The starting design was a minibinder of 77 residues, folded into three helices and set against a family IA HAD hydrolase from Sutterella. The target sequence shown may be a single domain of that protein.

Target: MPALPMSWPKLLILDCDGVLVDSEPLACEADAAAVQIFGTKMLSSAQAMKRFTGKSAAYMRDVLTHEFGVKDIDGCMQKKDDILWGLYREKLHTTPGLLAALHKLREAGIALCVASNSGHQRLEHTFAVTDLRAFFGNNIFSAEDVAHGKPAPDLHLYAAARMGFKPTEALVIDDSPSGIEGASAAGIRSLGFIGTNRLGKPWETALMAAGAQDLISSFDELLLKLGLCGKFQSCTNDNTASL

Starting design: MSEEERLQRELGIRLFRFFMKNPSLVDDIAYEVALDLLAEIEEMPISSEEEKERKLEELKKRLLEEVKEEKRRWARR

The two are predicted to dock like this:
């Protein structure tokens, strides 16, 4: 394995949902509430978490139509979105430790961007209720911007190019196997983020199989791996980042 | 981690890599089957590399069959 560049990484490419924000519980609440209005069978938040985490919108539409008696599926999905945006305004917060880590990364001169399979409209709801715009500006890239989203390499290659960096200069942080696969396909090293993982060790195994170089459960762990301890003066003689 | 846990993790990684390199297979239904098999691996006794390789081949076959069965169940809805 070739040695890492002295100033690696120069760019972090971060997923949004499950990395910047822990949005899944709110999505599950919204699912349950919408199905209570549109379905003939009740869906709990816990059931939504179990059935739909990591699944596509098409999968969810199929399940709600065939198993929960939702006839007006388009109306149900629109209602879910409307409820979700209200929950975002009330309850959406950035992942613990994220904002402090972003300040440290910027202070270290590491460029930052977002790469998400979500559309720009959905990303705007997240950024409207958080202070993340201050860190990312217009460097928020969506699968809408490319021919193929994750797990294809297109989005990550696009993000690196738009930010002015080579794949070997970047590091991807993503909580899903499809995002890690996209990074691998792009030739970009990645870390699997498991701080919001509710699917257990099988999900961790899937992230490693997809090509994650390692797993991190917090942004404090990210800073340690990059040699950017929470306090620079507190780094000890034995503090070595191996990433 | 114990030697057994290492073998289990390696088995899971190799099974999921097999799954991923068949992209026409990969969809939400198949992902659920694959994740369920990964959960089973955490409980499988494995004491040798030879045993790991045997279980890997068995699990590859199970994955393909269970995905087919699950997709048939979905099609019959």
């Amino acid at each position: 394995m070739p040695a890492l560049p002295m100033s690696w990484p120069k760019l972090l490419i971060l997923d949004c949902d499950g990395v910047l924000v822990d949005s899944e519980p709110l999505a599950c609440e919204a699912d349950a509430a919408a199905v209570q209005i549109f379905g003939t069978k009740m869906l709990s938040s816990a059931q939504a978490m179990k059935r739909f985490t990591g699944k596509s919108a098409a999968y969810m539409r199929d399940v709600l139509t065939h198993e929960f008696g939702v006839k007006d599926i388009d109306g149900c999905m629109q209602k879910k979105d409307d409820i979700l945006w209200g929950l975002y305004r009330e309850k959406l917060h950035t992942t613990p430790g994220l904002l402090a880590a972003l300040h440290k990364l910027r202070e270290a001169g590491i460029a930052l961007c977002v790469a998400s399979n979500s559309g720009h409209q959905r990303l705007e709801h997240t950024f409207a209720v958080t202070d993340l715009r201050a860190f990312f500006g217009n460097n928020i890239f969506s699968a809408e911007d490319v021919a193929h989203g994750k797990p294809a390499p297109d989005l990550h290659l696009y993000a690196a190019a738009r930010m002015g960096f080579k794949p070997t200069e970047a590091l991807v942080i993503d909580d899903s196997p499809s995002g890690i696969e996209g990074a691998s396909a792009a030739g970009i090293r990645s870390l699997g983020f498991i701080g919001t993982n509710r699917l257990g060790k099988p999900w961790e195994t899937a992230l490693m199989a997809a090509g994650a170089q390692d797993l991190i459960s917090s942004f404090d762990e990210l800073l340690l791996k990059l040699g950017l301890c929470g306090k620079f003066q507190s780094c000890t003689n034995d503090n070595t980042a191996s990433l | 981690m114990s030697e057994e846990e290492r073998l289990q993790r390696e088995l899971g990684i190799r099974l999921f890599r097999f799954f991923m390199k068949n992209p026409s297979l990969v969809d939400d239904i198949a992902y659920e089957v694959a994740l369920d098999l990964l959960a089973e691996i955490e409980e499988m006794p494995i004491s040798s590399e030879e045993e790991k390789e045997r279980k890997l081949e068995e699990l590859k076959k199970r994955l393909l069959e269970e995905v087919k069965e699950e997709k048939r169940r979905w099609a019959r809805r």

All structures and binding outcomes described here came from computational prediction, and none was measured in an experiment.

The binder covered two regions of the target. One was a helix running from Lys201 to Ala210. The binder's first helix lay against its later turns through Ile13, Phe16, Arg17 and Met20, while Leu35, Leu38 and Glu42 of the second helix met its beginning. The other region comprised the target's Lys55 and Ser56, in a loop, and the helix that follows them. It was contacted by the binder's Asp28 and Glu32 from the second helix, Trp74 from the third, and the terminal Arg77.

Each new design was made from the running best, initially the starting design, and compared with it.

## Design 1: position 35

Leucine 35, in the binder's second helix, rested against the target's Pro202 and Trp203. It was changed to aspartate. Predicted affinity decreased sharply, and the substitution was dropped.

The binder could no longer be placed on the target with confidence. Proline and tryptophan present largely nonpolar rings, so a short, charged side chain probably gave up hydrophobic contact while finding nothing to replace the water around its carboxylate.

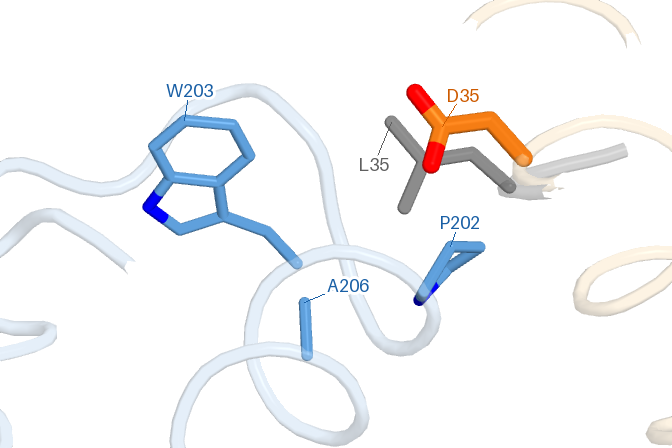
Leucine 35 to aspartate beside the target's Pro202, Trp203 and Ala206, with the old side chain in gray, the new one in orange and target residues in blue. Here and below, any dashes link polar atoms that lie close in one sampled model; the text follows the consensus of the predictions, so the two can differ.

## Design 2: position 35

The same leucine 35, lying against Pro202 and Trp203 of the target, was changed to phenylalanine. A large increase in predicted affinity followed, and this design became the running best.

Phe35 touched the same two residues, so the gain did not come from new partners. More likely, its flat aromatic ring covered the proline and tryptophan more fully than a branched leucine could.

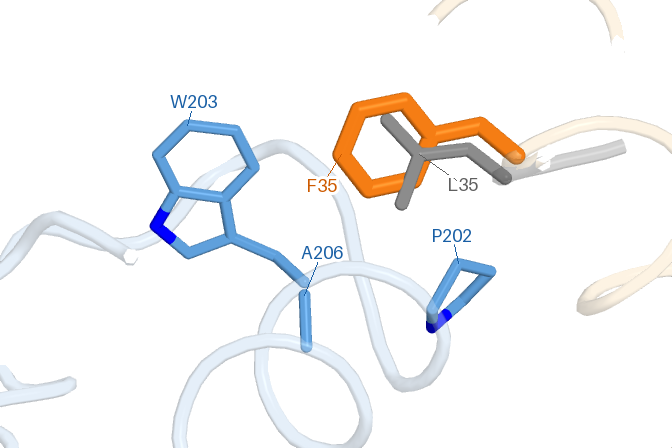
Leucine 35 to phenylalanine, with the target's Pro202, Trp203 and Ala206.

## Design 3: position 42

Farther along the second helix, glutamate 42, which contacted the target's Pro202, was changed to methionine. Predicted affinity was essentially unchanged, and glutamate stayed.

Met42 touched the target's Lys201 as well as Pro202, and the binder's Arg17 gained a hydrogen bond to the backbone of the target's Met208. Neither brought a clear benefit. The charge at position 42 appeared dispensable, perhaps because either long side chain could lay its methylene groups against the proline.

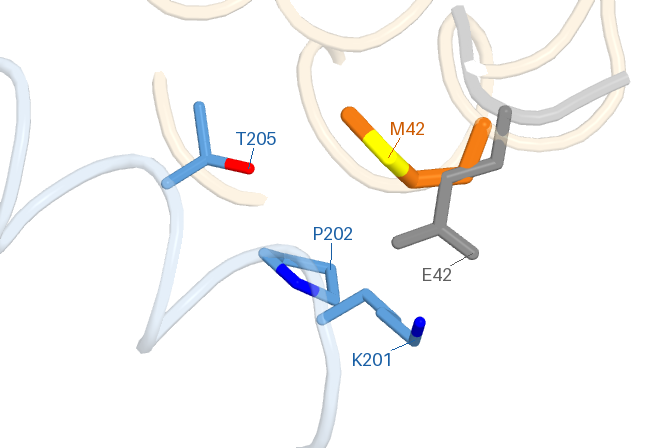
Glutamate 42 to methionine, with the target's Lys201, Pro202 and Thr205.

## Design 4: position 38

The substitution of leucine 38 to lysine altered a second-helix residue that sat against the target's Pro202 and Thr205. It produced a steep decrease in predicted affinity and was not kept.

No reliable binding arrangement emerged. Lysine probably replaced a compact nonpolar contact with a flexible chain whose charged tip was costly to bury.

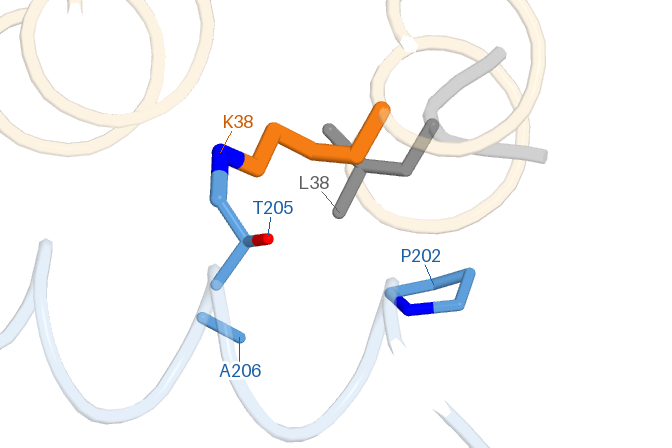
Leucine 38 to lysine, with the target's Pro202, Thr205 and Ala206.

## Design 5: position 35

Phenylalanine 35 of the running best, in contact with the target's Pro202 and Trp203, was changed to tryptophan. Predicted affinity decreased greatly, so phenylalanine remained.

Trp35 kept both partners and also reached the target's Leu199, which showed that touching more residues need not improve a design. Its larger double ring may have fitted poorly between the two proteins. Together, the variants at this position suggested a nonpolar site with room for about one six-membered ring.

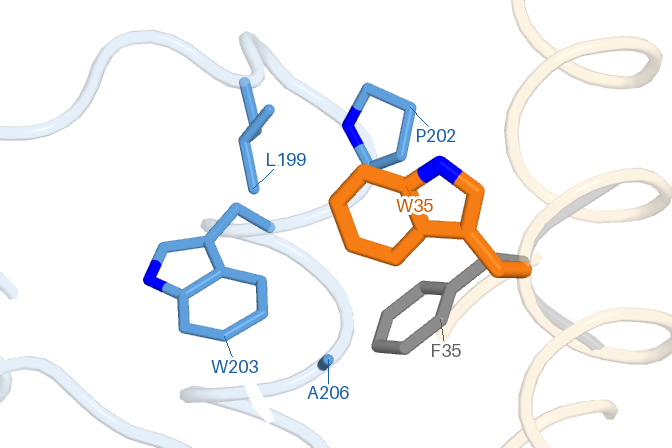
Phenylalanine 35 to tryptophan, with the target's Leu199, Pro202, Trp203 and Ala206.

## Design 6: position 77

In the running best, the binder's terminal arginine 77 formed salt bridges with the target's Asp62 and Glu67 and leaned on His66. It was changed to methionine. The result was a large decrease in predicted affinity, and the design was set aside.

The modelled position of the binder became uncertain. Methionine is long but uncharged, so the likely cause was the loss of electrostatic pairing with this acidic stretch of the target.

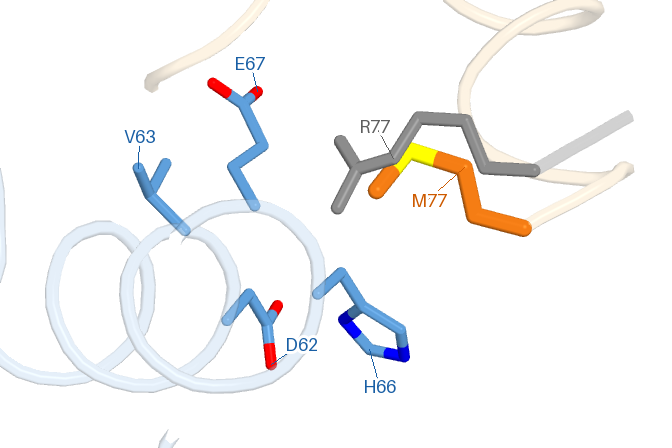
Arginine 77 to methionine, with the target's Asp62, Val63, His66 and Glu67.

## Design 7: positions 13 and 77

Two substitutions were made together, isoleucine 13 to valine and arginine 77 to leucine. Ile13, in the first helix, touched the target's Met208 and Ala209, while Arg77 paired with Asp62 and Glu67 and touched His66. Predicted affinity decreased markedly, and neither substitution was carried forward.

The shorter Val13 reached only Ala209. Leu77 retained the contact with His66 but could form no salt bridges. Losing the positive charge was a plausible explanation, in agreement with design 6, although the contribution of valine could not be separated.

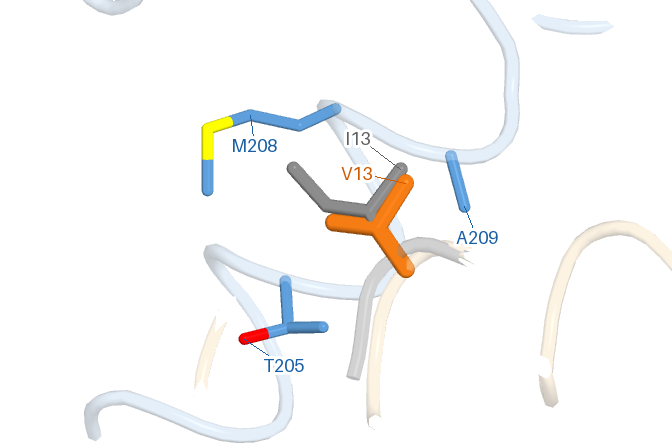
Isoleucine 13 to valine, with the target's Thr205, Met208 and Ala209.

## Design 8: positions 12 and 42

This design combined glycine 12 to valine with glutamate 42 to aspartate. Gly12, in the first helix, only grazed the target's Thr205, and Glu42 lay against Pro202. The pair caused a severe decrease in predicted affinity and was discarded.

The prediction gave no dependable placement for the binder. Valine may have crowded a spot where glycine let the helices approach closely, or aspartate may have been too short to maintain the proline contact. Both are also poorer helix formers than glutamate. Neither was tried alone, so the cause remained open.

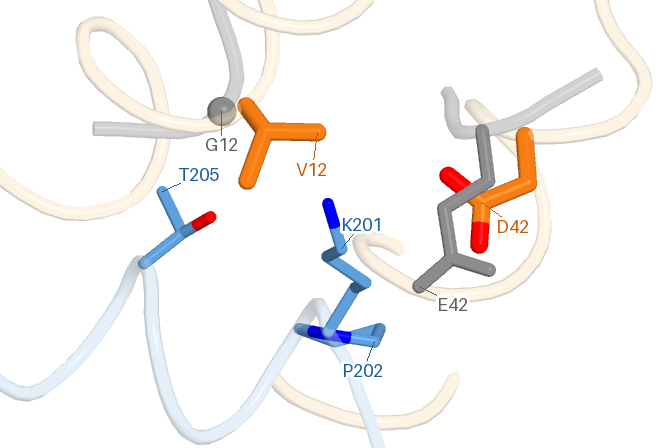
Glutamate 42 to aspartate and glycine 12 to valine, with the target's Lys201, Pro202 and Thr205.

## Design 9: position 28

Aspartate 28, in the second helix, hydrogen bonded to both the backbone and the side chain of the target's Ser56, and touched Lys55 and Tyr59. It was changed to proline. Predicted affinity decreased by a wide margin, and aspartate was retained.

Pro28 merely brushed Ser56, and a new contact between the binder's Glu32 and the target's Lys55 did not compensate. A proline side chain cannot form hydrogen bonds, so the binder probably lost its hold on this loop.

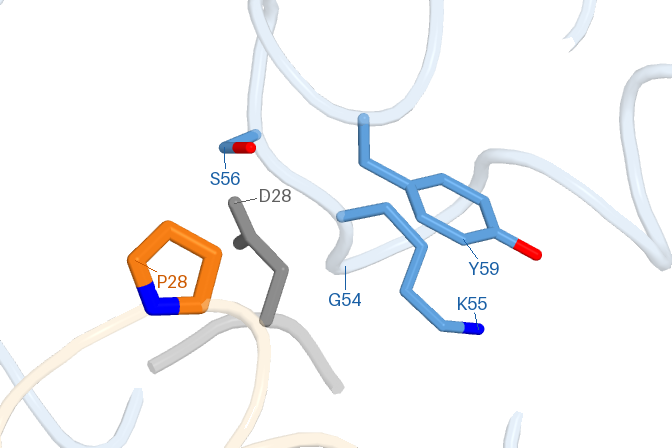
Aspartate 28 to proline, with the target's Gly54, Lys55, Ser56 and Tyr59.

## Design 10: position 28

The substitution of aspartate 28 to glutamate kept the charge but added a methylene group to the residue that bonded to the target's Ser56 and touched Lys55 and Tyr59. The decrease in predicted affinity was large, leaving the running best as it was.

Glu28 still touched Ser56 and bonded to its side chain, but lost the backbone hydrogen bond and the contacts with Lys55 and Tyr59. The binder's Arg77 also lost contact with the target's His66. The loop apparently needed a carboxylate at exactly the reach of aspartate, which neither glutamate nor proline supplied.

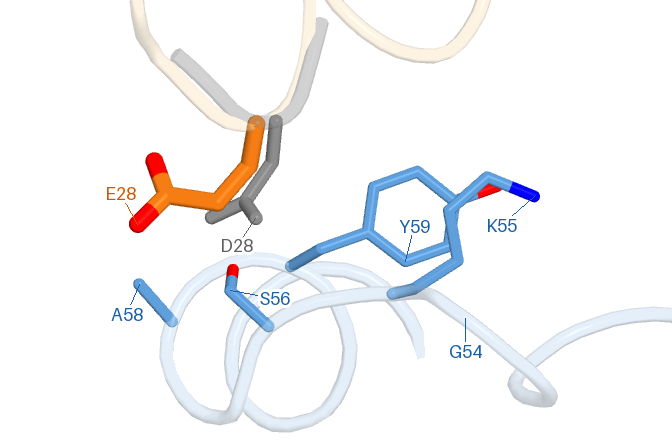
Aspartate 28 to glutamate, with the target's Gly54, Lys55, Ser56, Ala58 and Tyr59.

## Design 11: position 38

Leucine 38, seated against the target's Pro202 and Thr205, was changed to methionine. Predicted affinity decreased, though less than with lysine, and leucine stayed.

Met38 touched the same two residues, so the contacts alone did not explain the loss. An unbranched, more flexible side chain may have filled the space less snugly while still providing a nonpolar surface.

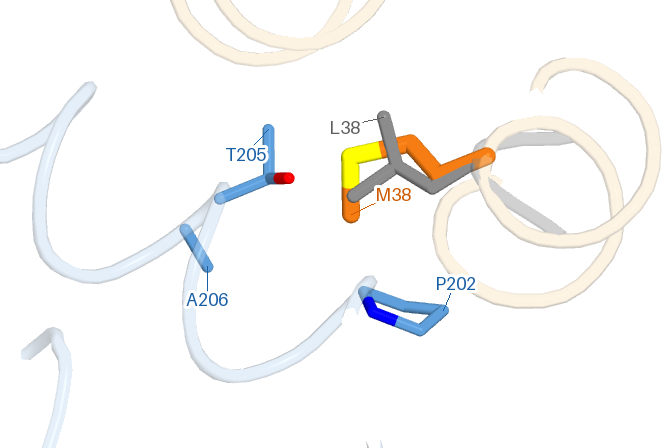
Leucine 38 to methionine, with the target's Pro202, Thr205 and Ala206.

## Design 12: position 31

Tyrosine 31, in the second helix, made only glancing contact with the target's Pro177. It was changed to phenylalanine, which removed its hydroxyl group. Predicted affinity increased greatly, and the design became the running best, carrying both Phe31 and Phe35.

Phe31 settled against the target's Lys55 and Trp203, linking the two regions that the binder covered. Without a hydroxyl to accommodate, the ring could probably nestle between the lysine's carbon chain and the tryptophan. The binder's Arg77 lost its salt bridge with the target's Glu67, suggesting that this particular pairing was not essential.

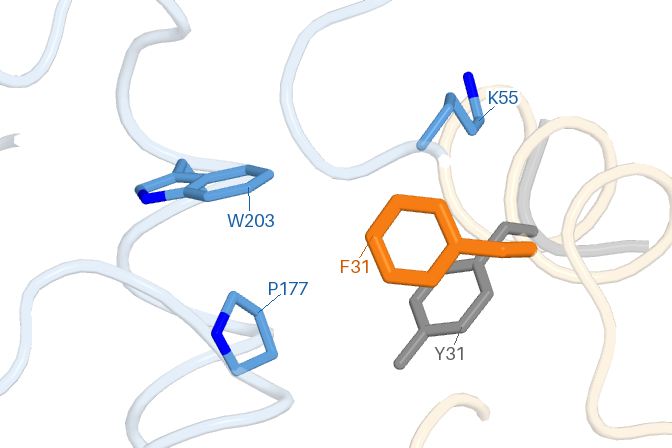
Tyrosine 31 to phenylalanine, with the target's Lys55, Pro177 and Trp203.

## Design 13: position 5

Near the start of the first helix, glutamate 5 lightly touched the target's Lys201. It was changed to lysine. This reversal of charge decreased predicted affinity and was not adopted.

Lys5 made no consistent contact with the target. Because charges act over a distance, a weak attraction to Lys201 may have become a repulsion, even at the edge of the interface.

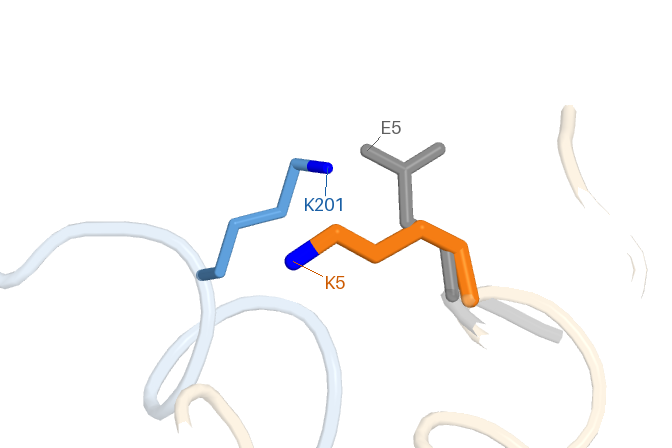
Glutamate 5 to lysine, with the target's Lys201.

## Design 14: position 74

Tryptophan 74, in the third helix, lay across the target's Tyr59, Asp62 and Val63. It was changed to tyrosine. Predicted affinity held about level, and tryptophan remained.

Tyr74 kept contact with Tyr59 and formed hydrogen bonds to it and to the target's Arg51, but no longer reached Asp62 or Val63. The binder's Arg73 gained a salt bridge with the target's Glu67 while coming close to the like charge of Arg51. These gains and losses may have roughly cancelled.

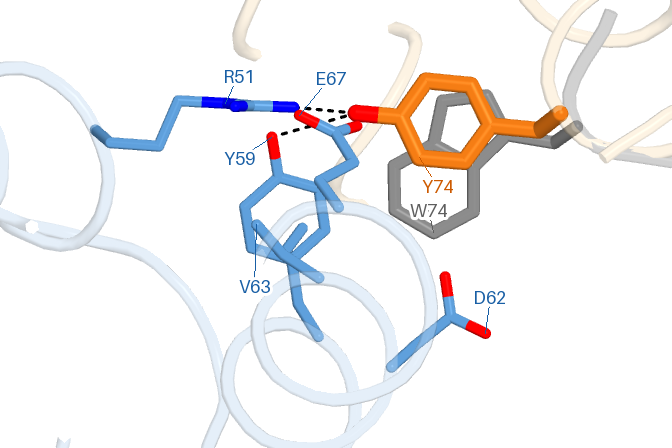
Tryptophan 74 to tyrosine, with the target's Arg51, Tyr59, Asp62, Val63 and Glu67.

## Design 15: position 38

The substitution of leucine 38 to phenylalanine put an aromatic ring in place of the side chain touching the target's Pro202 and Thr205. Predicted affinity decreased steeply, and the design was dropped.

The binder had no well-defined position in the prediction. The rigid ring was probably too bulky for this site. Since lysine and methionine had also fared worse, position 38 seemed to depend on the size and branching of leucine as well as its nonpolar character.

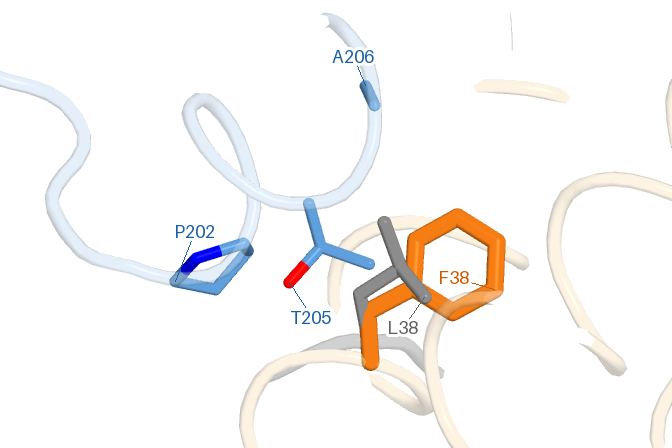
Leucine 38 to phenylalanine, with the target's Pro202, Thr205 and Ala206.

## Design 16: positions 32 and 39

Two residues of the second helix were replaced, glutamate 32 to glycine and alanine 39 to valine. Glu32 formed salt bridges with the target's Arg51 and Lys55 and a hydrogen bond with Tyr59, whereas Ala39 scarcely reached Pro202. Predicted affinity increased, and both substitutions entered the running best.

Gly32 kept only a faint contact with Lys55, while Val39 rested firmly against Pro202. The binder's Arg73 also came near the target's Arg51, a pairing of like charges. Added nonpolar contact at the proline may have outweighed the lost polar interactions, which often contribute little when exposed to water. Neither substitution was tested alone, however, so neither could be given the credit.

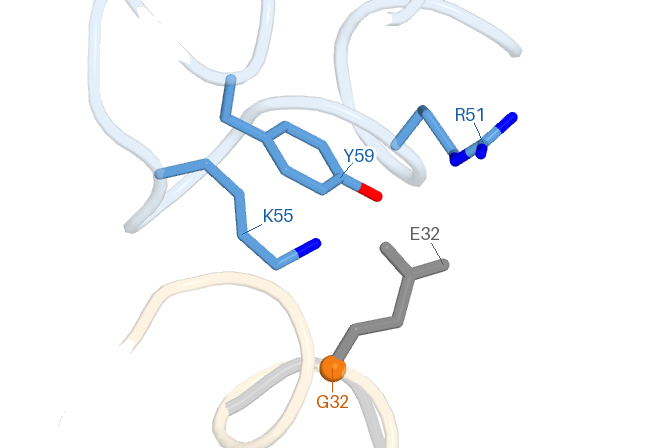
Glutamate 32 to glycine, with the target's Arg51, Lys55 and Tyr59.

## Design 17: positions 2 and 9

This design joined serine 2 to threonine with arginine 9 to glutamine. Ser2, ahead of the first helix, had no lasting contact with the target. Arg9, within that helix, formed a salt bridge with the target's Glu204 and touched Met208. There was no appreciable change in predicted affinity, and the running best stood.

Thr2 likewise stayed clear of the target, and Gln9 kept the Met208 contact without the salt bridge. Either that bridge contributed little or the two substitutions offset each other.

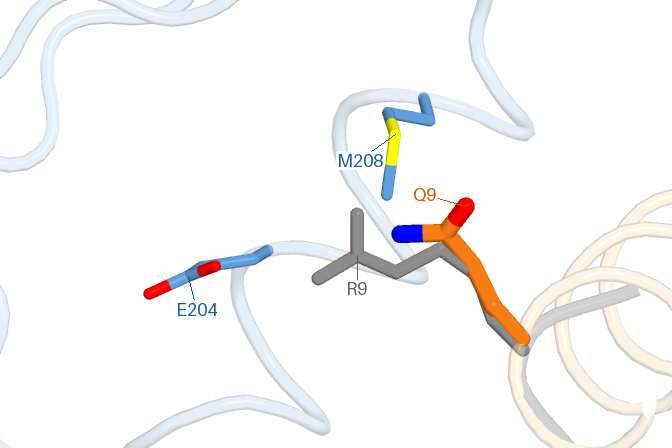
Arginine 9 to glutamine, with the target's Glu204 and Met208.

## Design 18: position 9

The substitution of arginine 9 to glutamine was made alone, again replacing the residue that paired with the target's Glu204 and touched Met208. Predicted affinity stayed about the same, and arginine was retained.

Gln9 only skimmed the target's Thr205, and the binder's Arg73 was no longer close to the target's Arg51. With little effect either with or without Thr2, the contacts of Arg9 appeared to be minor contributors.

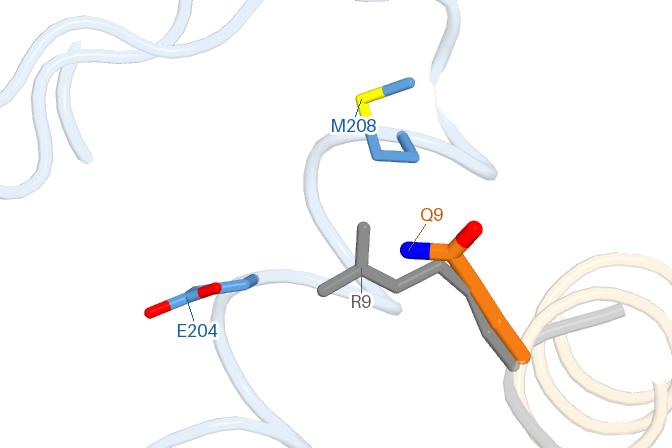
Arginine 9 to glutamine as a single substitution, with the target's Glu204 and Met208.

## The resulting binder

The best design overall was design 16. It carried four substitutions, all in the second helix: tyrosine 31 to phenylalanine, glutamate 32 to glycine, leucine 35 to phenylalanine and alanine 39 to valine. Its predicted affinity was far higher than that of the starting design, and its interface was modelled with confidence.

Final design: MSEEERLQRELGIRLFRFFMKNPSLVDDIAFGVAFDLLVEIEEMPISSEEEKERKLEELKKRLLEEVKEEKRRWARR

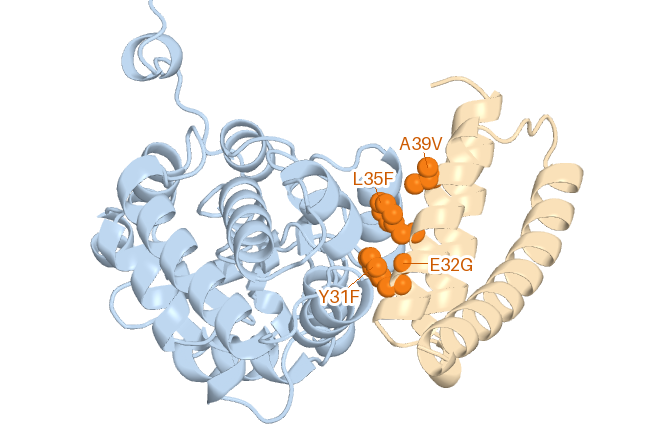
The whole final complex, with the target in pale blue, the binder in pale orange and the side chains that differ from the start as orange spheres.

## What the predictions favored

The predictions favored closely fitted nonpolar side chains around the target's Pro202 and Trp203. Phenylalanine was preferred at binder positions 31 and 35, and leucine at 38. Valine at 39 added contact with the proline, though it was assessed only alongside glycine at 32. The first helix contributed Ile13, Phe16, Arg17 and Met20 around the target's Ala209, but none of these was varied alone.

In the other region, the predictions favored aspartate at binder position 28, bonded to the target's Ser56, and arginine at 77, paired with the target's Asp62. Position 74 accepted either tryptophan or tyrosine against the target's Tyr59. Glutamine at 9 and methionine at 42 were tolerated without benefit.

The features to avoid, according to these predictions, were charged side chains at 35 or 38, oversized rings such as tryptophan at 35 or phenylalanine at 38, and the hydroxyl of tyrosine at 31. Also disfavored were methionine at 38, glutamate or proline at 28, a nonpolar replacement for Arg77, and lysine at position 5 near the target's Lys201.